# Redesigning a nanobody against a gammaproteobacterial toxin

The target is a toxin from Gammaproteobacteria.

Target sequence: MNDKSVRKHIKVTAKARNDLLEIGNFTESKWGRSQRNHYLKQMDEAFNLIGDSPKIGKDRSHVLAGYRSFQQGSHVIYYRESETIEIIRVLHERMDVERHIQKA

Starting nanobody, numbered sequentially along the chain: QVQLVESGGGLVQAGGSLRLSCAASGATDGLFSMTWFRQAPGKEREFVAAVSLLSGTATYLPSVKGRFTISRDNAKNTVYLQMSSLKPEDTAVYYCGGSTGSGTTRPEDVDYWGQGTQVTVSS

Folding the sequences together gives this model.
């Protein structure tokens, strides 16, 4: 039985927040508000999972030092762990991660 | 650089209702969640309800679930706490909190605080 561990606090950068707003707008325009709300709720749940288990994401230090990634649906959550978890970007799985993260 | 202003507190009879408002202004583009806390005299600040500014998902203190509803008006950058079936033990100063983080239920994770609004429930 797993202990209920203290979840690391999740901080969301301005760029990641904008990424999520764009994802929500696109999802709503394509599949409607119900699907948008469902998908964004899954994103909130993924952030909570990352806060519970920061090492669950794939190590991406070869791209940028200290970064990890976690797939959620058609998007990849890029984050960095320190005292907190910082959500850096949420990018579509086919995007060039090196260009978009370095622009952050 | 976010200012939070609570309103709607007051004196109400047990069993009554109040609606608290929290208006956010300033650099609000960084906010990811908004939360209500309360503090009774001699007690620590206690989580009451939170809403995700991403998905709209709400979380509640178990003792208020079913009596309180948190909601958001996206157009006005305002979060509400609708309180019904109020009890004397709900008497407290109610604080609005804003966070740039997800899942904020602890006071130490709040980035911005309002000044609070007094709610007094008489028997």
């Amino acid at each position: 039985m797993n202990d209920k561990s203290v979840r690391k606090h999740i901080k969301v950068t301005a760029k990641a927040r904008n990424d999520l707003l764009e994802i929500g707008n696109f999802t709503e325009s394509k599949w409607g508000r119900s699907q948008r709300n469902h998908y964004l709720k899954q994103m909130d749940e993924a952030f909570n999972l990352i806060g519970d288990s920061p090492k669950i994401g794939k190590d991406r230090s070869h791209v940028l030092a200290g970064y990890r990634s976690f797939q959620q649906g058609s998007h990849v959550i890029y984050y960095r762990e320190s005292e907190t978890i910082e959500i850096i970007r949420v990018l579509h799985e086919r995007m060039d991660v090196e260009r978009h993260i370095q622009k952050a | 650089q976010v200012q939070l202003v609570e309103s709607g507190g007051g004196l109400v009879q047990a069993g009554g209702s109040l609606r608290l408002s929290c208006a956010a202004s300033g650099a609000t583009d960084g906010l990811f969640s908004m939360t209500w806390f309360r503090q009774a005299p001699g007690k620590e600040r206690e989580f009451v309800a939170a809403v995700s500014l991403l998905s709209g998902t709400a979380t509640y203190l178990p003792s208020v679930k079913g009596r309180f509803t948190i909601s958001r008006d996206n157009a006005k950058n305002t979060v509400y706490l609708q309180m019904s079936s109020l009890k004397p033990e709900d008497t407290a100063v109610y604080y609005c909190g804003g966070s740039t983080g997800s899942g904020t239920t602890r006071p130490e994770d709040v980035d911005y605080w309002g000044q609070g609004t007094q709610v007094t429930v008489s028997s």

Every structure here is computed, and every gain, loss or lack of change in binding is an estimate rather than a measurement.

## The three CDRs and the target's strand and helices

What does S102I do in the nanobody's CDR3? The candidate is predicted to bind much more weakly than its parent, the starting design. S102 rests against the target's strand residue I10, and their backbones hydrogen-bond. With isoleucine, no reliable pose emerges. A side chain that branches so near the backbone may fit this pairing poorly.

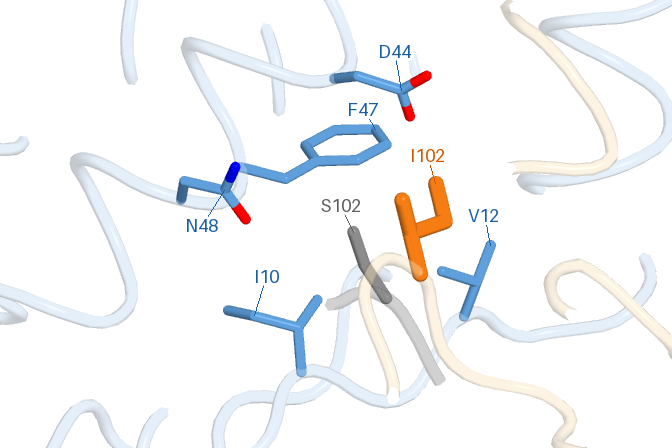
S102I overlaid on the parent's pose near target I10, D44 and N48, with the old side chain gray, the new one orange and target residues blue. Each close-up shows one of several predicted models, with close polar atoms joined by dashes; the text follows the consensus of the predictions, so the two can differ.

How does D29M fare in CDR1? Predicted binding is weaker. D29 makes a backbone hydrogen bond to R17 on a target helix, whereas methionine only grazes that arginine. The substitution also removes a negative charge that may complement it, and the nanobody's framework R72 ends up near the like-charged target R36.

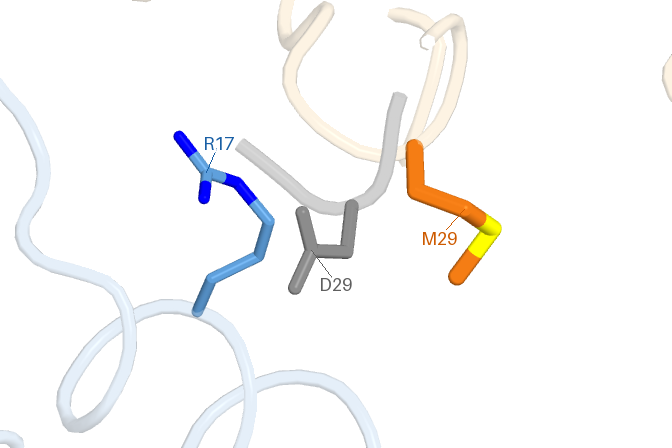
D29M beside target R17.

What about L54K in CDR2 together with G101M in CDR3? The pair is predicted to bind far more weakly, and its placement is uncertain. In the parent, L54 lies against target L20, L40 and D44, while G101 skims target H9, I10 and K11. Lysine may be unwelcome among leucines, or methionine may crowd the strand, but this candidate cannot separate the two.

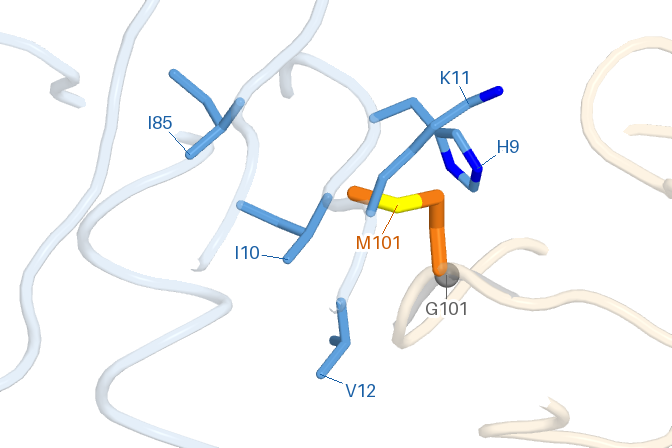
G101M overlaid on the parent's pose, with target H9, I10, K11 and V12.

What happens with L54F in CDR2 and D109Y in CDR3? This candidate is predicted to bind more tightly, and it becomes the parent. F54 settles against target R17, L20 and L21, where a flat ring can cover leucines and the hydrocarbon stretch of an arginine. Y109 keeps the aspartate's contact with target H9 and also reaches target T84.

Elsewhere, the nanobody's T104 meets H9 and its R106 hydrogen-bonds to the backbone of target R7, although its F32 loses target F47. Either substitution, or both, could account for the gain.

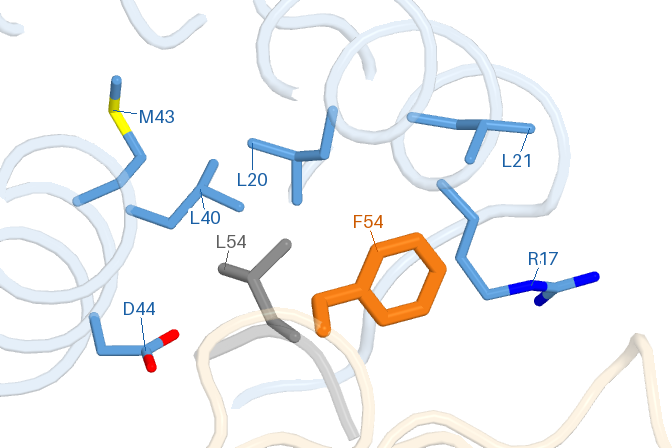
L54F among target R17, L20, L21 and L40.

How do S52I and F54W in CDR2 combine with T100V and S102I in CDR3? Binding is predicted to be much weaker, with no dependable pose. The parent's S52 sits at the edge of target D44, F54 covers its helical patch, and T100 and S102 pair with the backbone of target V12 and I10. S102I is damaging even alone in the starting design, so the other substitutions cannot be judged here.

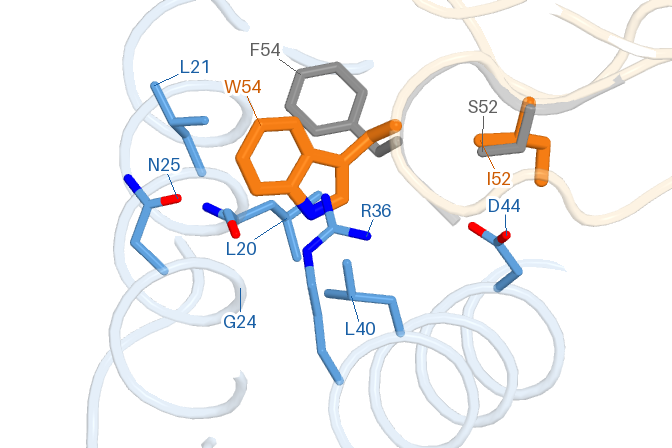
F54W and S52I overlaid on the parent's pose, near target L20, L21, L40 and D44.

## CDR3 along the strand, and its neighbors

What comes of T57N in CDR2 with Y109Q in CDR3? The candidate is predicted to bind more weakly. N57 leans on target K41, which threonine only brushes, and the nanobody's F32 regains F47. Q109, however, keeps target H9 but not T84, and the nanobody's T104 and R106 lose their contacts. Losing the tyrosine ring is a plausible cause, though asparagine may contribute.

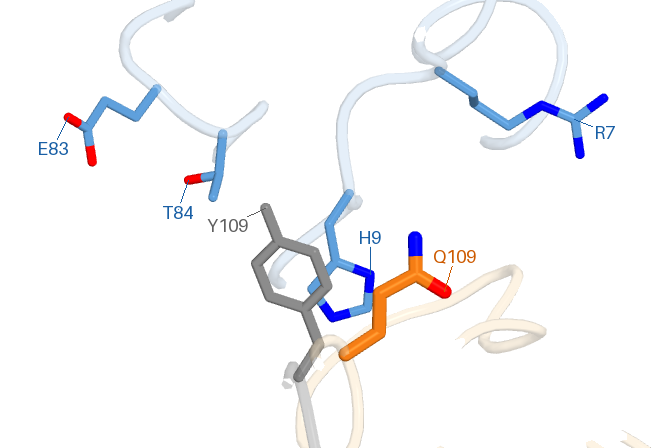
Y109Q with target R7, H9, E83 and T84.

And if CDR3 takes both S99I and Y109D? Predicted binding is far weaker. S99 just reaches target H9, while isoleucine finds no lasting partner. D109 touches H9 but gives up target T84, and the hydrogen bonds from nanobody T100 to target V12 and from nanobody R106 to target R7 disappear. The starting design holds the V12 bond with aspartate at 109, which suggests that isoleucine helps unsettle the strand pairing.

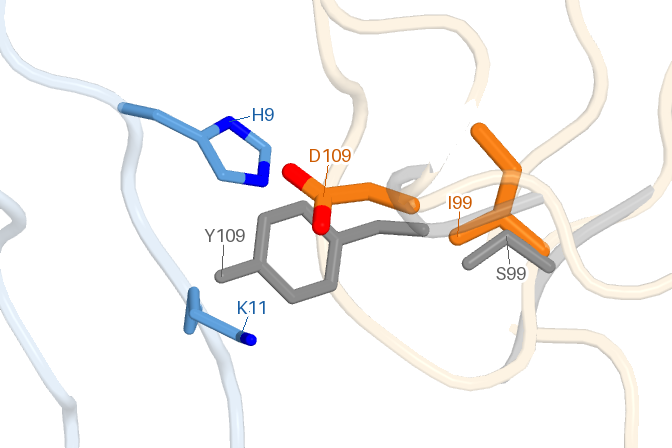
Y109D and S99I near target H9 and K11, with the old binder overlaid on the new pose.

What does G101K do by itself in CDR3? It is predicted to bind much more weakly, and the nanobody can no longer be placed with confidence. G101 makes only light contact with target H9, I10 and K11, but it lies between the residues that pair with the strand. Both candidates that give it a long side chain lose the pose, so glycine's small size or backbone freedom probably matters.

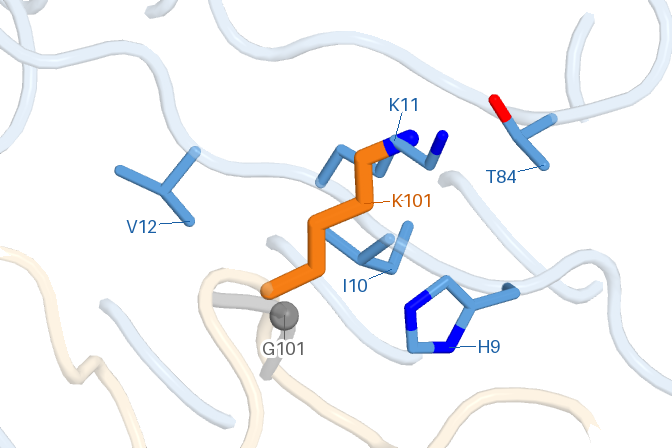
G101K overlaid on the parent's pose, with target H9, I10, K11 and V12.

Does L31A in CDR1 make a difference? Predicted binding stays about the same, so the parent is retained. Leucine and alanine both merely graze target R17, and the nanobody's F32 recovers target F47 without evident benefit. The leucine side chain appears to contribute little.

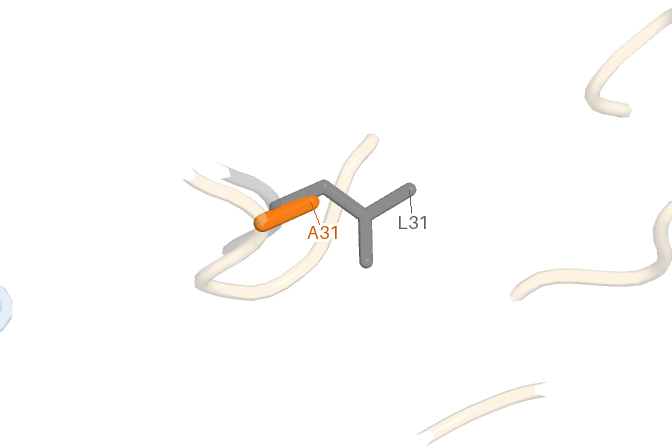
L31A, with no target residue close enough to be drawn.

What about S102W in CDR3? This candidate is predicted to bind about as tightly as the parent and is not carried forward. Tryptophan preserves serine's backbone bond to target I10 and hydrogen-bonds to target N48, perhaps offsetting the lost bonds from nanobody T100 and R106. Since so large a ring is tolerated, isoleucine's trouble here is more likely shape than size.

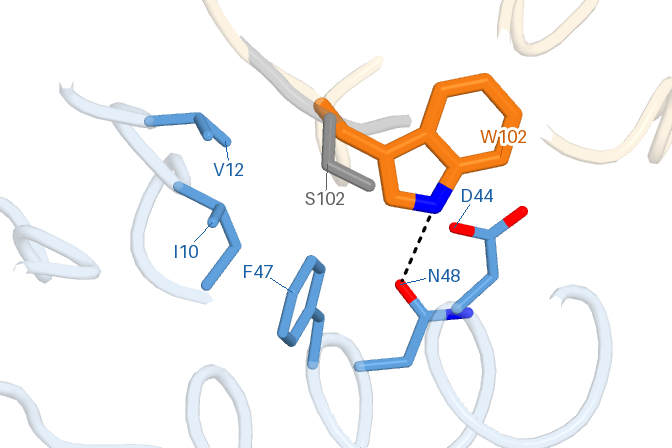
S102W among target I10, V12, D44, F47 and N48.

## CDR1 and CDR2 against the helices

How does T57S play out in CDR2? The nanobody is predicted to bind more tightly, and this candidate is the new parent. Threonine is only loosely in touch with target K41 and D44, whereas serine nestles against K41 and hydrogen-bonds to D44. Removing the methyl group probably lets the hydroxyl approach the carboxylate.

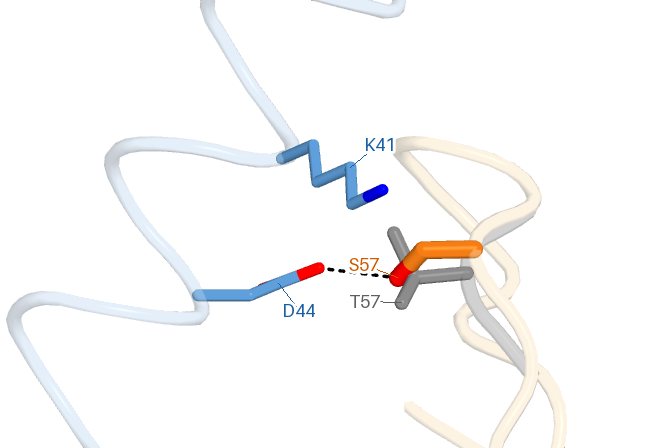
T57S beside target K41 and D44.

What follows from L31Y in CDR1 and S55T in CDR2? A much weaker interaction is predicted. Y31 gains a backbone hydrogen bond to target R17, which leucine only brushes. But where S55 lies against target L40 and bonds to D44, threonine hardly reaches either. The nanobody's S52 also loses its D44 bond, and F54 slips off target R17 and L21. The added methyl may displace CDR2, though tyrosine's part cannot be excluded.

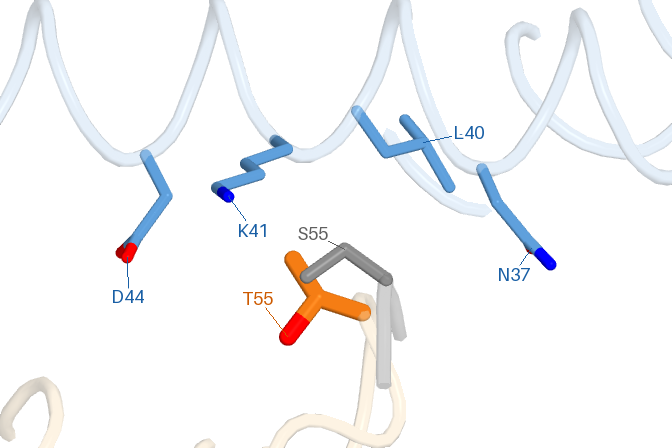
S55T with target N37, L40, K41 and D44.

What if F54L in CDR2 and Y109D in CDR3 restore those starting residues? The candidate is predicted to bind more weakly. L54 touches target L20 and L40 but lacks phenylalanine's contacts with R17 and L21 and its backbone bond to target R36. D109 still meets target H9 and the nanobody's F32 regains F47, but its T104 and R106 lose their partners. This supports the aromatic pair without showing which ring matters more.

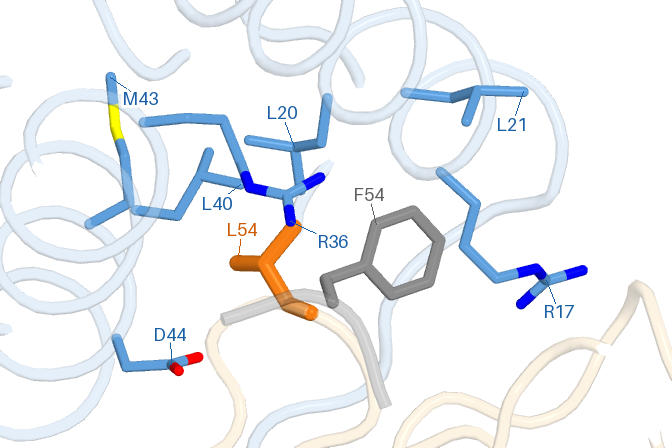
F54L among target R17, L20, L21, R36 and L40.

How do G30S and F32Y fare in CDR1? Together they are predicted to bind more tightly, and both pass into the next parent. Position 30 only skims target R17, as glycine or as serine. Y32 keeps phenylalanine's contacts with target V12 and L20, and adds contact and a hydrogen bond with target D44. A hydroxyl-tipped ring suits a greasy patch bordered by an acid, making tyrosine the likelier contributor, although it is not tested alone.

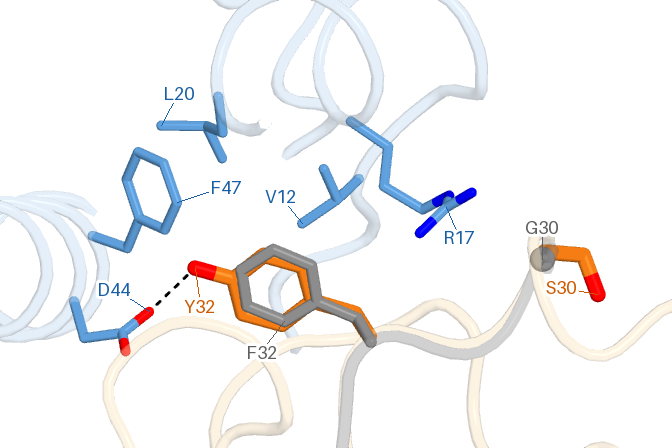
F32Y and G30S, with target V12, R17, L20, D44 and F47.

## The target's D44 and its surroundings

What is the effect of L31A and S33T in CDR1, S52N in CDR2 and T104V in CDR3? Tighter binding is predicted, and the candidate takes over as parent. The substituted residues do little to explain why. Position 31 still grazes target R17, position 33 has no stable partner before or after, N52 loses serine's hydrogen bond to target D44, and V104 loosens threonine's contact with target H9.

The gains lie elsewhere: the nanobody's S102 now hydrogen-bonds to target D44 and N48, and its S57 returns to target K41. Meanwhile its S55 and R106 lose their hydrogen bonds, and Y109 leaves target T84. The loops may have resettled, but no single substitution can take the credit.

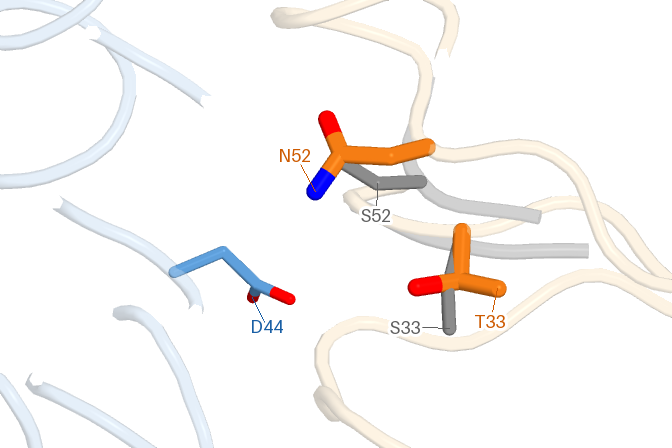
S52N and S33T near target D44.

Does S57G in CDR2 change anything? Predicted binding is essentially unchanged, and the parent keeps its serine. S57 now rests on target K41 without its earlier D44 bond, while glycine makes no consistent contact. The K41 contact alone seems to be worth little.

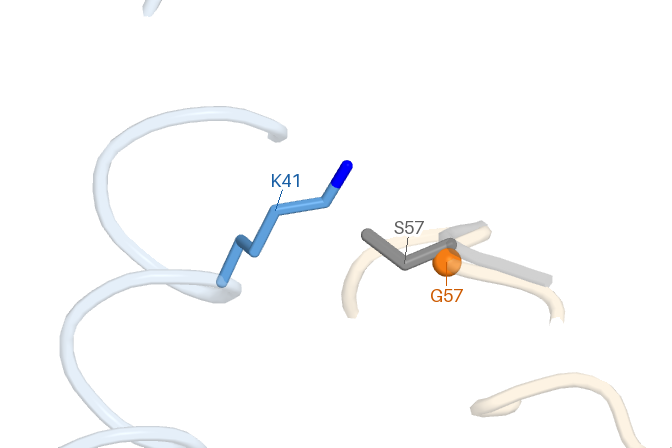
S57G beside target K41.

## What this target wants from a binder

The best design carries G30S, L31A, F32Y, S33T, S52N, L54F, T57S, T104V and D109Y. It has a confidently modelled interface and is predicted to bind far more tightly than the starting nanobody.

Its sequence: QVQLVESGGGLVQAGGSLRLSCAASGATDSAYTMTWFRQAPGKEREFVAAVNLFSGSATYLPSVKGRFTISRDNAKNTVYLQMSSLKPEDTAVYYCGGSTGSGVTRPEYVDYWGQGTQVTVSS

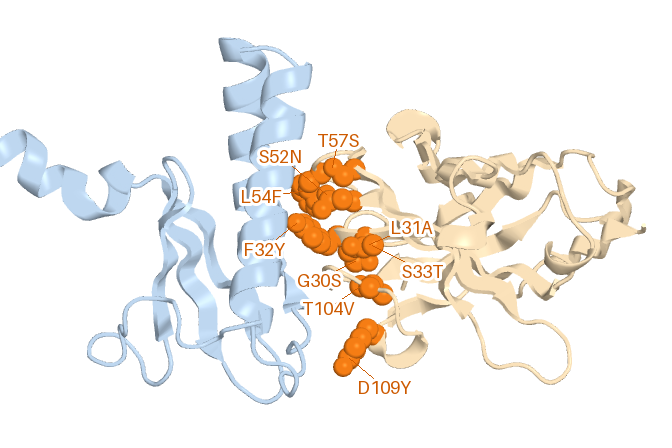
The final complex, with the target pale blue, the binder pale orange and side chains that differ from the start as orange spheres.

The predictions favor a CDR3 that pairs backbone to backbone with the target's strand, T100 with V12 and S102 with I10, with glycine between them. They also favor aromatic side chains on the nanobody: Y32 against target V12, L20 and F47, F54 against R17, L20 and L21, and Y109 against H9. Each ring arrives alongside another substitution, so its individual worth is uncertain.

Target D44 appears to want hydroxyl partners, supplied in the end by nanobody Y32 and S102. Small residues suit the CDR2 positions facing the same helix, with S55 against target L40 and K41, and serine or glycine at 57.

The predictions argue against isoleucine at nanobody position 102, long side chains at 101 and methionine in place of D29. Lysine at 54, threonine at 55 and isoleucine at 99 also warrant caution, though each is tested only in combination.